Engineer: The target is the outer-membrane lipoprotein LolB from Pseudoalteromonas, possibly just one domain of it, and the binder is a nanobody.

Target sequence: MFFLFISGCAQKISPPKQQMRDWKVSLQSQSAWQASGKLAFISDTDRQSANFNWHYENGKQHLILTSFIGTRILSLKELAQHSELQYDGNTYFDTNSQQLVKRLSGLDLPVAQAPAWLTGTVDNPTNQYDDQARLTSSVWTDENGQLWQAQYQQFNLIEGMWLPTRMNLSHNKLRIKIQLNSWQF

Starting nanobody: QVQLQESGGGLVQPGGSLRLSCAASGFPLSIYVMSWVRQAPGEGREWVSYINPIIDLKYYADSVKGRFTIARDNVKNTLYLLMDSLKSDDTAVYYCARVPPDATDFDRPSSIDVWGQGTQVTVSS

Co-folded model of the target and the binder:
Amino acid sequence: MFFLFISGCAQKISPPKQQMRDWKVSLQSQSAWQASGKLAFISDTDRQSANFNWHYENGKQHLILTSFIGTRILSLKELAQHSELQYDGNTYFDTNSQQLVKRLSGLDLPVAQAPAWLTGTVDNPTNQYDDQARLTSSVWTDENGQLWQAQYQQFNLIEGMWLPTRMNLSHNKLRIKIQLNSWQF
Amino acid sequence: QVQLQESGGGLVQPGGSLRLSCAASGFPLSIYVMSWVRQAPGEGREWVSYINPIIDLKYYADSVKGRFTIARDNVKNTLYLLMDSLKSDDTAVYYCARVPPDATDFDRPSSIDVWGQGTQVTVSS
Repeated sequence: MFFLFISGCAQKISPPKQQMRDWKVSLQSQSAWQASGKLAFISDTDRQSANFNWHYENGKQHLILTSFIGTRILSLKELAQHSELQYDGNTYFDTNSQQLVKRLSGLDLPVAQAPAWLTGTVDNPTNQYDDQARLTSSVWTDENGQLWQAQYQQFNLIEGMWLPTRMNLSHNKLRIKIQLNSWQF
Repeated sequence: QVQLQESGGGLVQPGGSLRLSCAASGFPLSIYVMSWVRQAPGEGREWVSYINPIIDLKYYADSVKGRFTIARDNVKNTLYLLMDSLKSDDTAVYYCARVPPDATDFDRPSSIDVWGQGTQVTVSS
């Protein structure tokens, strides 16, 4: 240091890059995890909530939504070659999970990339990060040209990795709040 | 073979209530965005409300917020519109409508691929 730093001691100390990279490398190397919590879908006139359980394993995922009284709303499986959605006593199939969800829900969500979105590991040019290299926001355009925004509001340190615990997705007339209450590896 | 059939319209006094029903046949309404649209005498069609499948998120036109409620019964394959605090300018033919899966906007009559025949609601003293 020296004297220059006493006068310039306002020098901002960035987090050690190696330490910040180590937790991200560890997170990106996870082959399996489970997350549970709550989803809220919010319009200007309504709010609907569901509990979720999200299982990820080796590039496959299984999402279960349940009502507040425990009734299963849907089951979505993303497998190597196709997607399955169970809803209202029926099973639906598609090779494209985003189209399956869009056709059956009216929502054009990036469900195939949901594991990356939930863990905050998505790679977009618009990504912004905090001083601990955690994703704070991302912006993308869907297939219809509509602008989406993701905002990460809260993280916890779990098993040495910074994992999201509260985030929003929004566009136009819809906001989706995601609260992740539990992470298991 | 896909059909929507409305019922429950009629004459009601201002401040009154009415429940419209829409029976769907030939498809499960549980997997579509479903909508209500109305047309007053001499006017164009006006979107009233829609409901998303699966999560049942509901949207309303400003003119009916707080007074109308959209609902869906997947067991009966029936869509409802519960109308409270009715006013004379709610007088219209009310249509049940299905939004196609590839629509990008759900609050416009131009987005509809299946229409019911309509049921008349008249609010008059």

Where is the site?

Analyst: Numbering each chain sequentially, it includes LolB's strand and loop residues from Phe41 to Gln48, strand residues Leu74, Tyr87 and Tyr92, a helix and loop from Lys102 to Leu107, and Lys173. All structures and outcomes here are computed predictions, untested by experiment.

Engineer: The first trial changes the nanobody's isoleucine 55 to arginine, in CDR2. What happens?

Analyst: It ranks far worse than the reference, meaning the best design so far. Ile55 rests against LolB's Phe41 and Leu107, whereas arginine yields no reliable pose. That hydrophobic patch probably accommodates a long, charged side chain poorly.

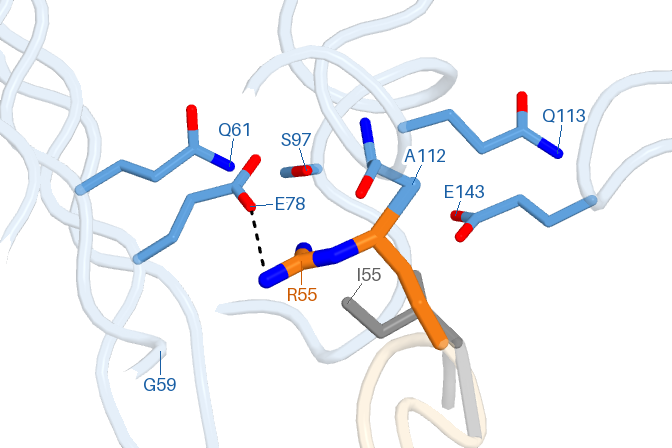
Isoleucine 55 (gray) to arginine (orange), with the old binder overlaid on the new pose and target residues including Gln61, Glu78 and Glu143 in blue. These views use one predicted model apiece and draw its polar contacts as dashes; some don't hold up in repeat predictions, and the text doesn't count them.

Engineer: And lysine 58 to tyrosine, also in CDR2?

Analyst: Predicted binding is sharply reduced. Lys58 forms a salt bridge with LolB's Asp46 and backbone hydrogen bonds to Ser43, Thr45 and Asp46. The tyrosine variant cannot be placed confidently, plausibly because the positive charge is gone.

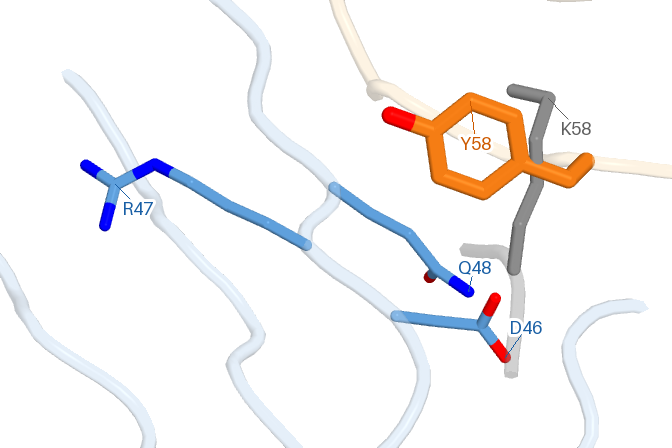
Lysine 58 to tyrosine, with target Asp46, Arg47 and Gln48.

Engineer: What about isoleucine 31 to proline, in CDR1?

Analyst: Predicted binding is essentially unchanged, so isoleucine stays. It packs against LolB's Tyr87, Tyr92 and Leu104, while proline only grazes those and Arg103. Close packing here seems dispensable.

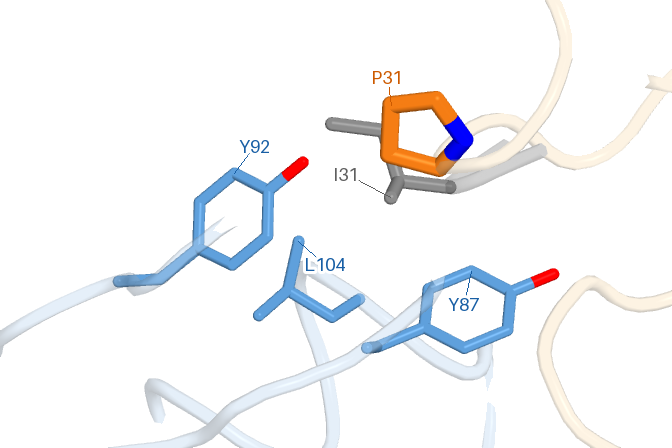
Isoleucine 31 to proline, with target Tyr87, Tyr92 and Leu104.

Engineer: How does leucine 57 to phenylalanine fare in CDR2?

Analyst: It ranks much worse. Leu57 nestles among LolB's Phe41, Ile42, Ser43, Asp46, Arg47 and Gln48. With phenylalanine the pose becomes uncertain, suggesting that a rigid ring fits this space badly.

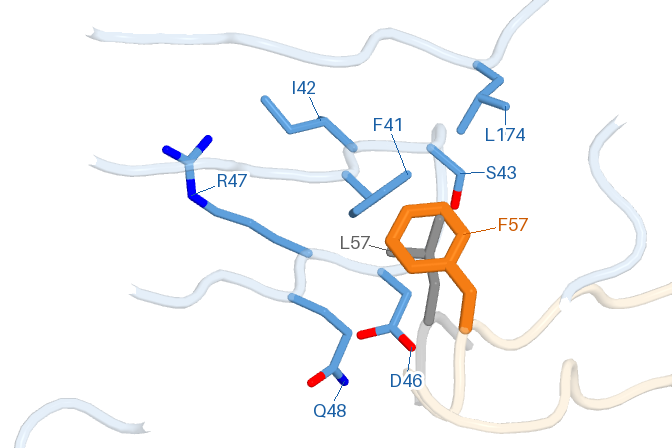
Leucine 57 to phenylalanine, with target residues including Phe41, Ile42 and Gln48.

Engineer: And lysine 58 to histidine?

Analyst: The predicted effect is strongly negative, and no dependable pose emerges. Histidine is shorter and mostly neutral, so it probably cannot replace lysine's salt bridge to LolB's Asp46.

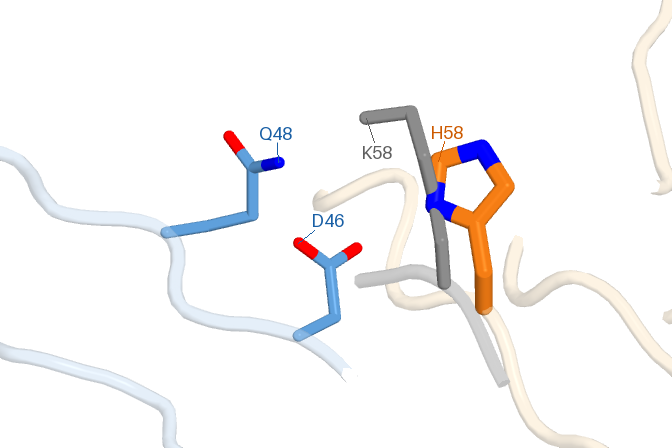
Lysine 58 to histidine, with target Asp46 and Gln48.

Engineer: Next door, what does tyrosine 59 to leucine do?

Analyst: It greatly reduces predicted binding. Tyr59 lies against LolB's Ser43, and leucine leaves the complex unresolved. The ring's shape may matter, though that contact hardly explains so large a loss.

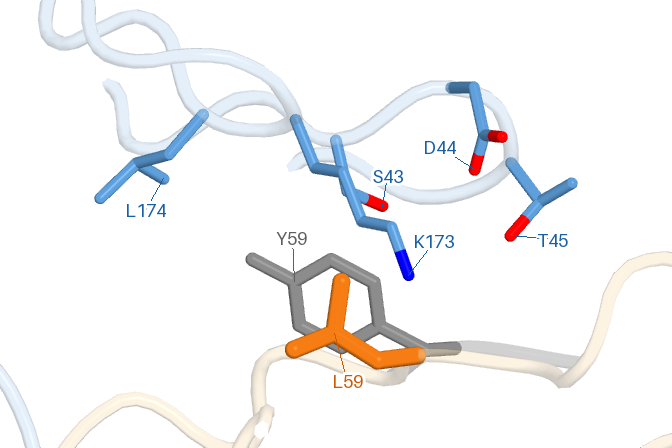
Tyrosine 59 to leucine, with target residues including Ser43 and Lys173.

Engineer: What about phenylalanine 106 to histidine, in CDR3?

Analyst: Predicted binding is improved, and this becomes the reference. Both rings sit against LolB's Gly106, so the contacts show no clear cause. A more polar ring may suit the loop backbone there.

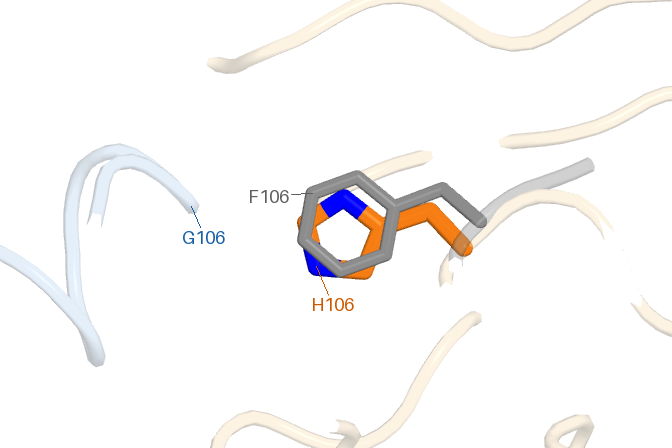
Phenylalanine 106 to histidine, with target Gly106.

Engineer: And leucine 57 to tyrosine, in CDR2?

Analyst: That ranks far worse. Leucine's packing around LolB's Phe41 and Gln48 gives way to an uncertain pose. As with phenylalanine, aromatic bulk is the likely problem.

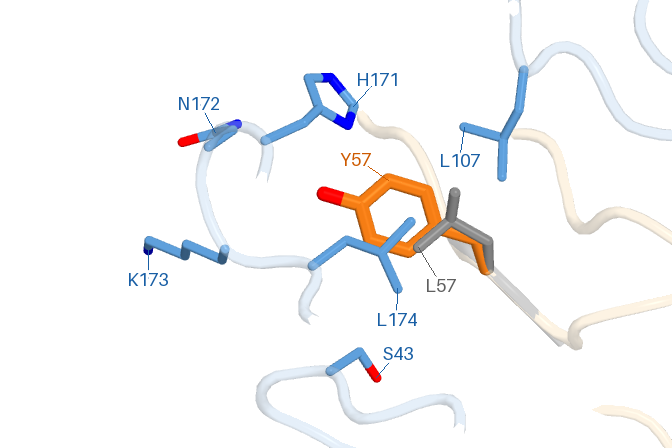
Leucine 57 to tyrosine, with the old binder overlaid on the new pose and target residues including Ser43, Leu107 and Lys173.

Engineer: How about proline 100 to serine, in CDR3?

Analyst: The predicted effect is positive, so Ser100 joins His106 in the reference. Neither proline nor serine touches LolB consistently. Elsewhere, the binder's Pro53 loses contact with target Leu104, and its Asn74 loses a hydrogen bond to target Tyr87. These changes don't explain the gain; perhaps serine lets the loop relax.

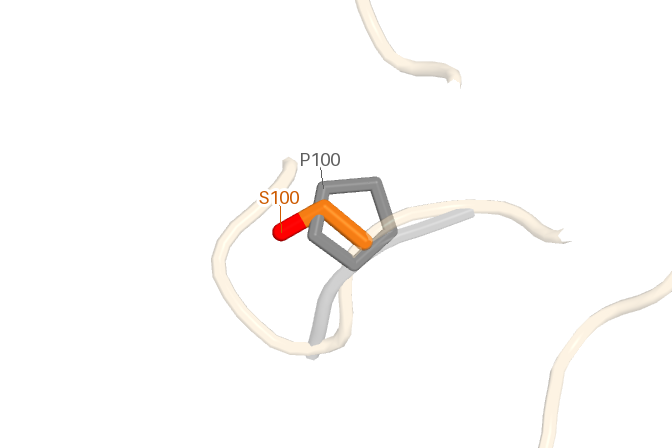
Proline 100 to serine, with no target residue near enough to draw.

Engineer: And isoleucine 112 to valine, in the same loop?

Analyst: It ranks about the same and is not kept. Neither residue has a lasting contact with LolB, which may be why trimming a carbon matters little.

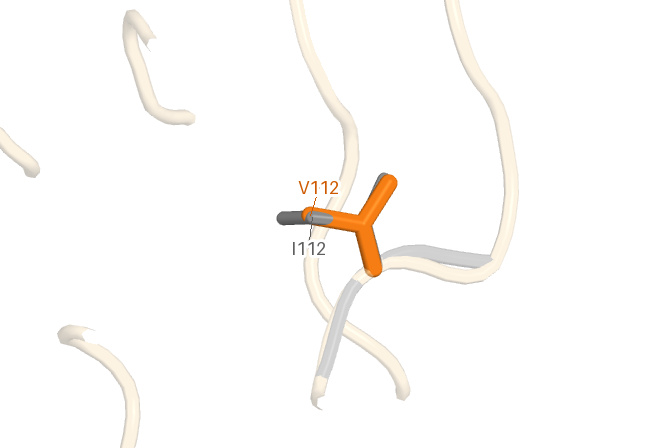
Isoleucine 112 to valine, with no target residue near enough to draw.

Engineer: What does serine 30 to isoleucine do in CDR1?

Analyst: Predicted binding is greatly reduced. Ser30 hydrogen-bonds to LolB's Asp88 and, through its backbone, to Tyr87. Isoleucine still leans on Tyr87 but makes neither bond. The binder's Pro53 also regains target Leu104, while its Ile54 loses target Ser105. This spot appears to prefer a small polar residue.

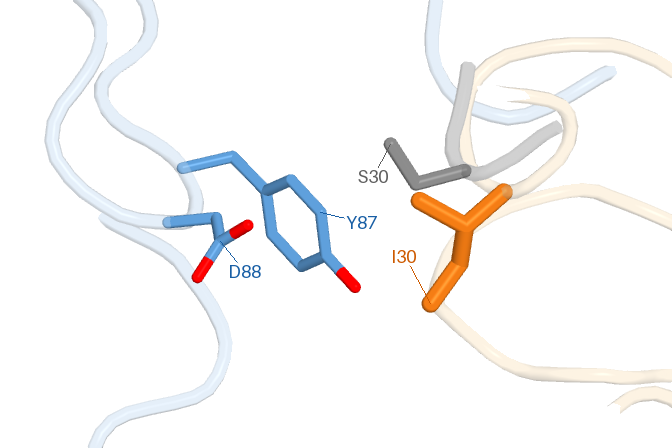
Serine 30 to isoleucine, with target Tyr87 and Asp88.

Engineer: And threonine 104 to tryptophan, in CDR3?

Analyst: It ranks much worse. Thr104 only brushes LolB's Lys102, yet tryptophan leaves no trustworthy pose. Losing so light a contact explains little, but the large ring might crowd the interface or reshape the loop.

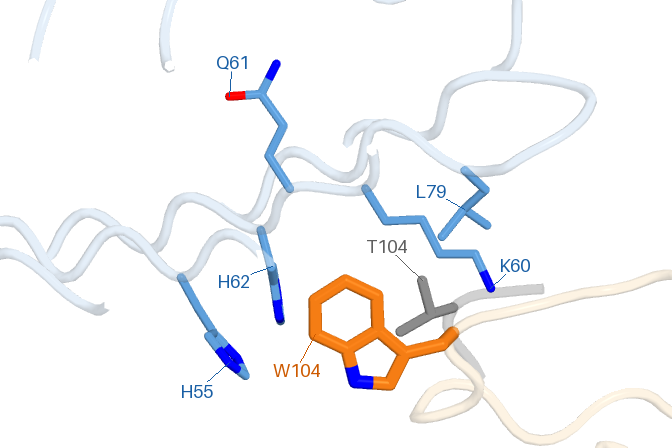
Threonine 104 to tryptophan, with the old binder overlaid on the new pose and target residues including His55, His62 and Leu79.

Engineer: What about isoleucine 54 to tyrosine, in CDR2?

Analyst: The predicted effect is large and negative. Ile54 tucks among LolB's Leu74, Tyr87, Leu104 and Ser105, while the variant has no convincing placement. Tyrosine is probably too large or too polar for this mostly hydrophobic pocket.

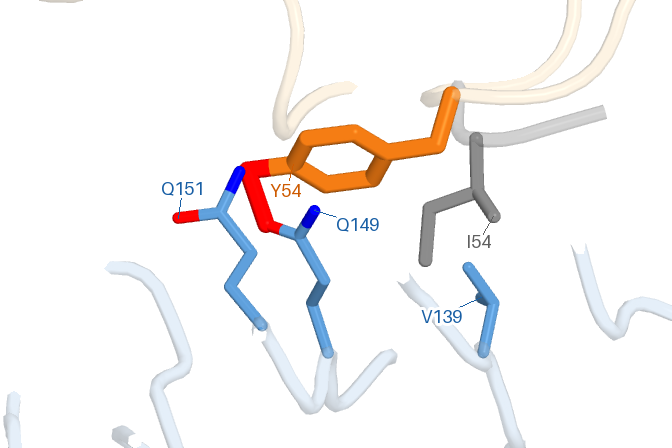
Isoleucine 54 to tyrosine, with the old binder overlaid on the new pose and target Val139, Gln149 and Gln151.

Engineer: And beside it, proline 53 to asparagine?

Analyst: Predicted binding is heavily reduced. Pro53 rests on LolB's Ser105, and asparagine makes the pose unreliable. Proline's rigidity may hold the neighboring isoleucines in position.

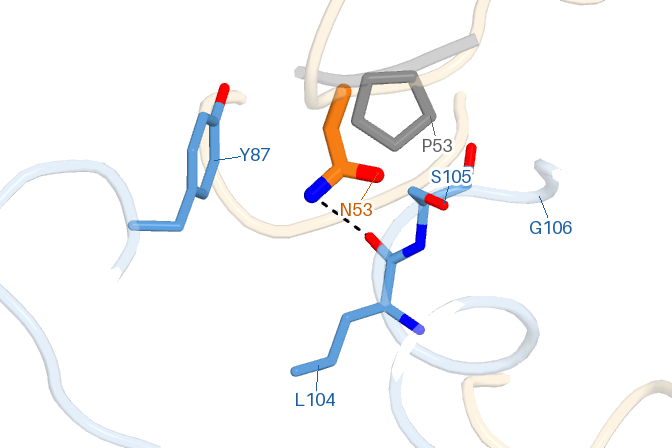
Proline 53 to asparagine, with target Tyr87, Leu104, Ser105 and Gly106.

Engineer: How does asparagine 52 to leucine fare in that loop?

Analyst: It ranks better and becomes the reference. Asparagine's hydrogen bond to the backbone of LolB's Ser105 is exchanged for packing against Leu107. The binder's Tyr59 now touches target Lys173 and hydrogen-bonds to its backbone, while His106 trades packing on target Gly106 for a hydrogen bond to its backbone. The added hydrophobic contact, these adjustments or both may account for the gain.

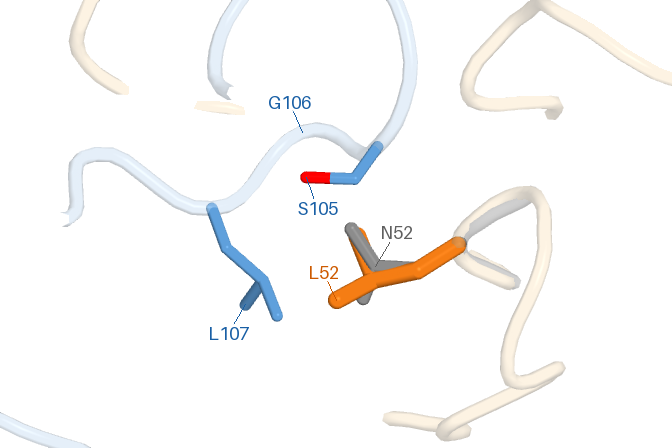
Asparagine 52 to leucine, with target Ser105, Gly106 and Leu107.

Engineer: And isoleucine 54 to glutamine?

Analyst: That ranks far worse. Isoleucine's fit against LolB's Leu74, Tyr87, Leu104 and Ser105 is replaced by no dependable arrangement. Burying a polar amide there is probably costly.

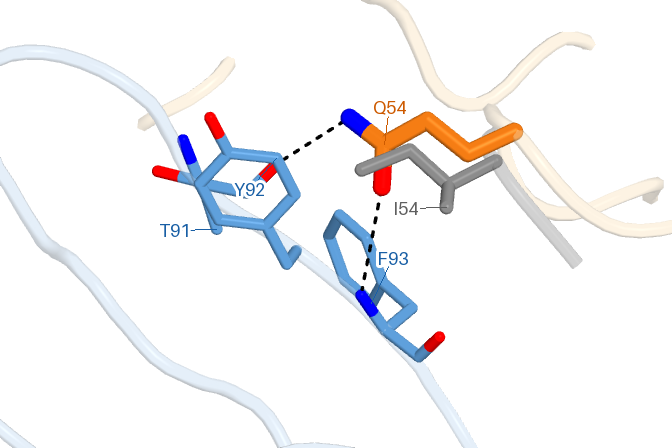
Isoleucine 54 to glutamine, with the old binder overlaid on the new pose and target Thr91, Tyr92 and Phe93.

Engineer: What about serine 30 to aspartate, in CDR1?

Analyst: Predicted binding is about unchanged, so serine stays. Aspartate hydrogen-bonds to LolB's Tyr87 but replaces the bond to Asp88 with a close approach of like charges. The binder's Ile31 and Ile54 also lose target Leu104 and Ser105, respectively. Set beside the isoleucine trial, this suggests that bonding to Tyr87 matters more than bonding to Asp88.

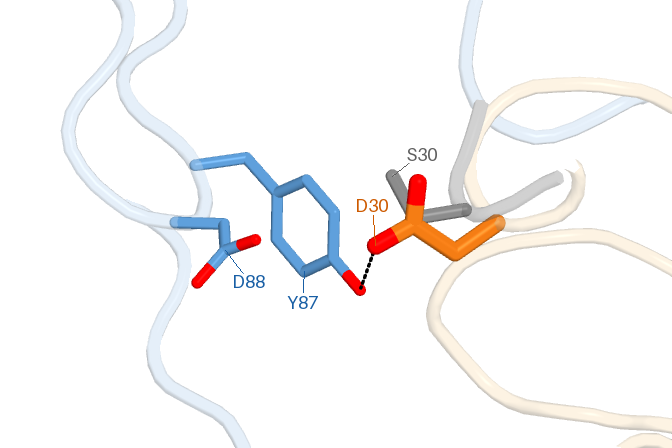
Serine 30 to aspartate, with target Tyr87 and Asp88.

Engineer: Which design is best overall?

Analyst: The one combining phenylalanine 106 to histidine, proline 100 to serine and asparagine 52 to leucine. It ranks far better than the start, and its interface is confidently predicted.

Final nanobody: QVQLQESGGGLVQPGGSLRLSCAASGFPLSIYVMSWVRQAPGEGREWVSYILPIIDLKYYADSVKGRFTIARDNVKNTLYLLMDSLKSDDTAVYYCARVSPDATDHDRPSSIDVWGQGTQVTVSS

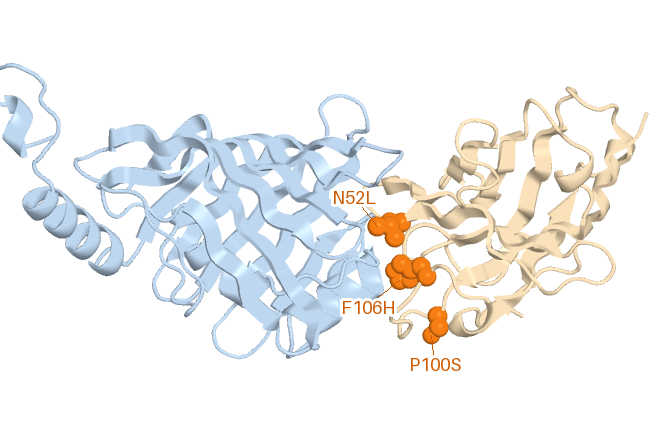
The final complex, with the target pale blue, the binder pale orange and the changed side chains Leu52, Ser100 and His106 as orange spheres.

Engineer: So what does this target want from a binder?

Analyst: The predictions favor an aliphatic CDR2 core: Leu52 against LolB's Leu107, Pro53 against its helix, Ile54 in the pocket by Leu74 and Tyr87, and Ile55 and Leu57 against Phe41.

Around that core they favor complementary charge, particularly the binder's Lys58 opposite target Asp46. Salt bridges from binder Lys65 to target Asp44 and binder Asp107 to target Lys173 also appear, though no trial probes them. The binder does best with tyrosine at 59, a small hydrogen-bonding residue at 30, serine at 100 and histidine at 106.

The predictions argue against aromatic rings at binder positions 54, 57 and 104, glutamine at 54, arginine at 55, isoleucine at 30, and giving up Pro53 or the charge of Lys58.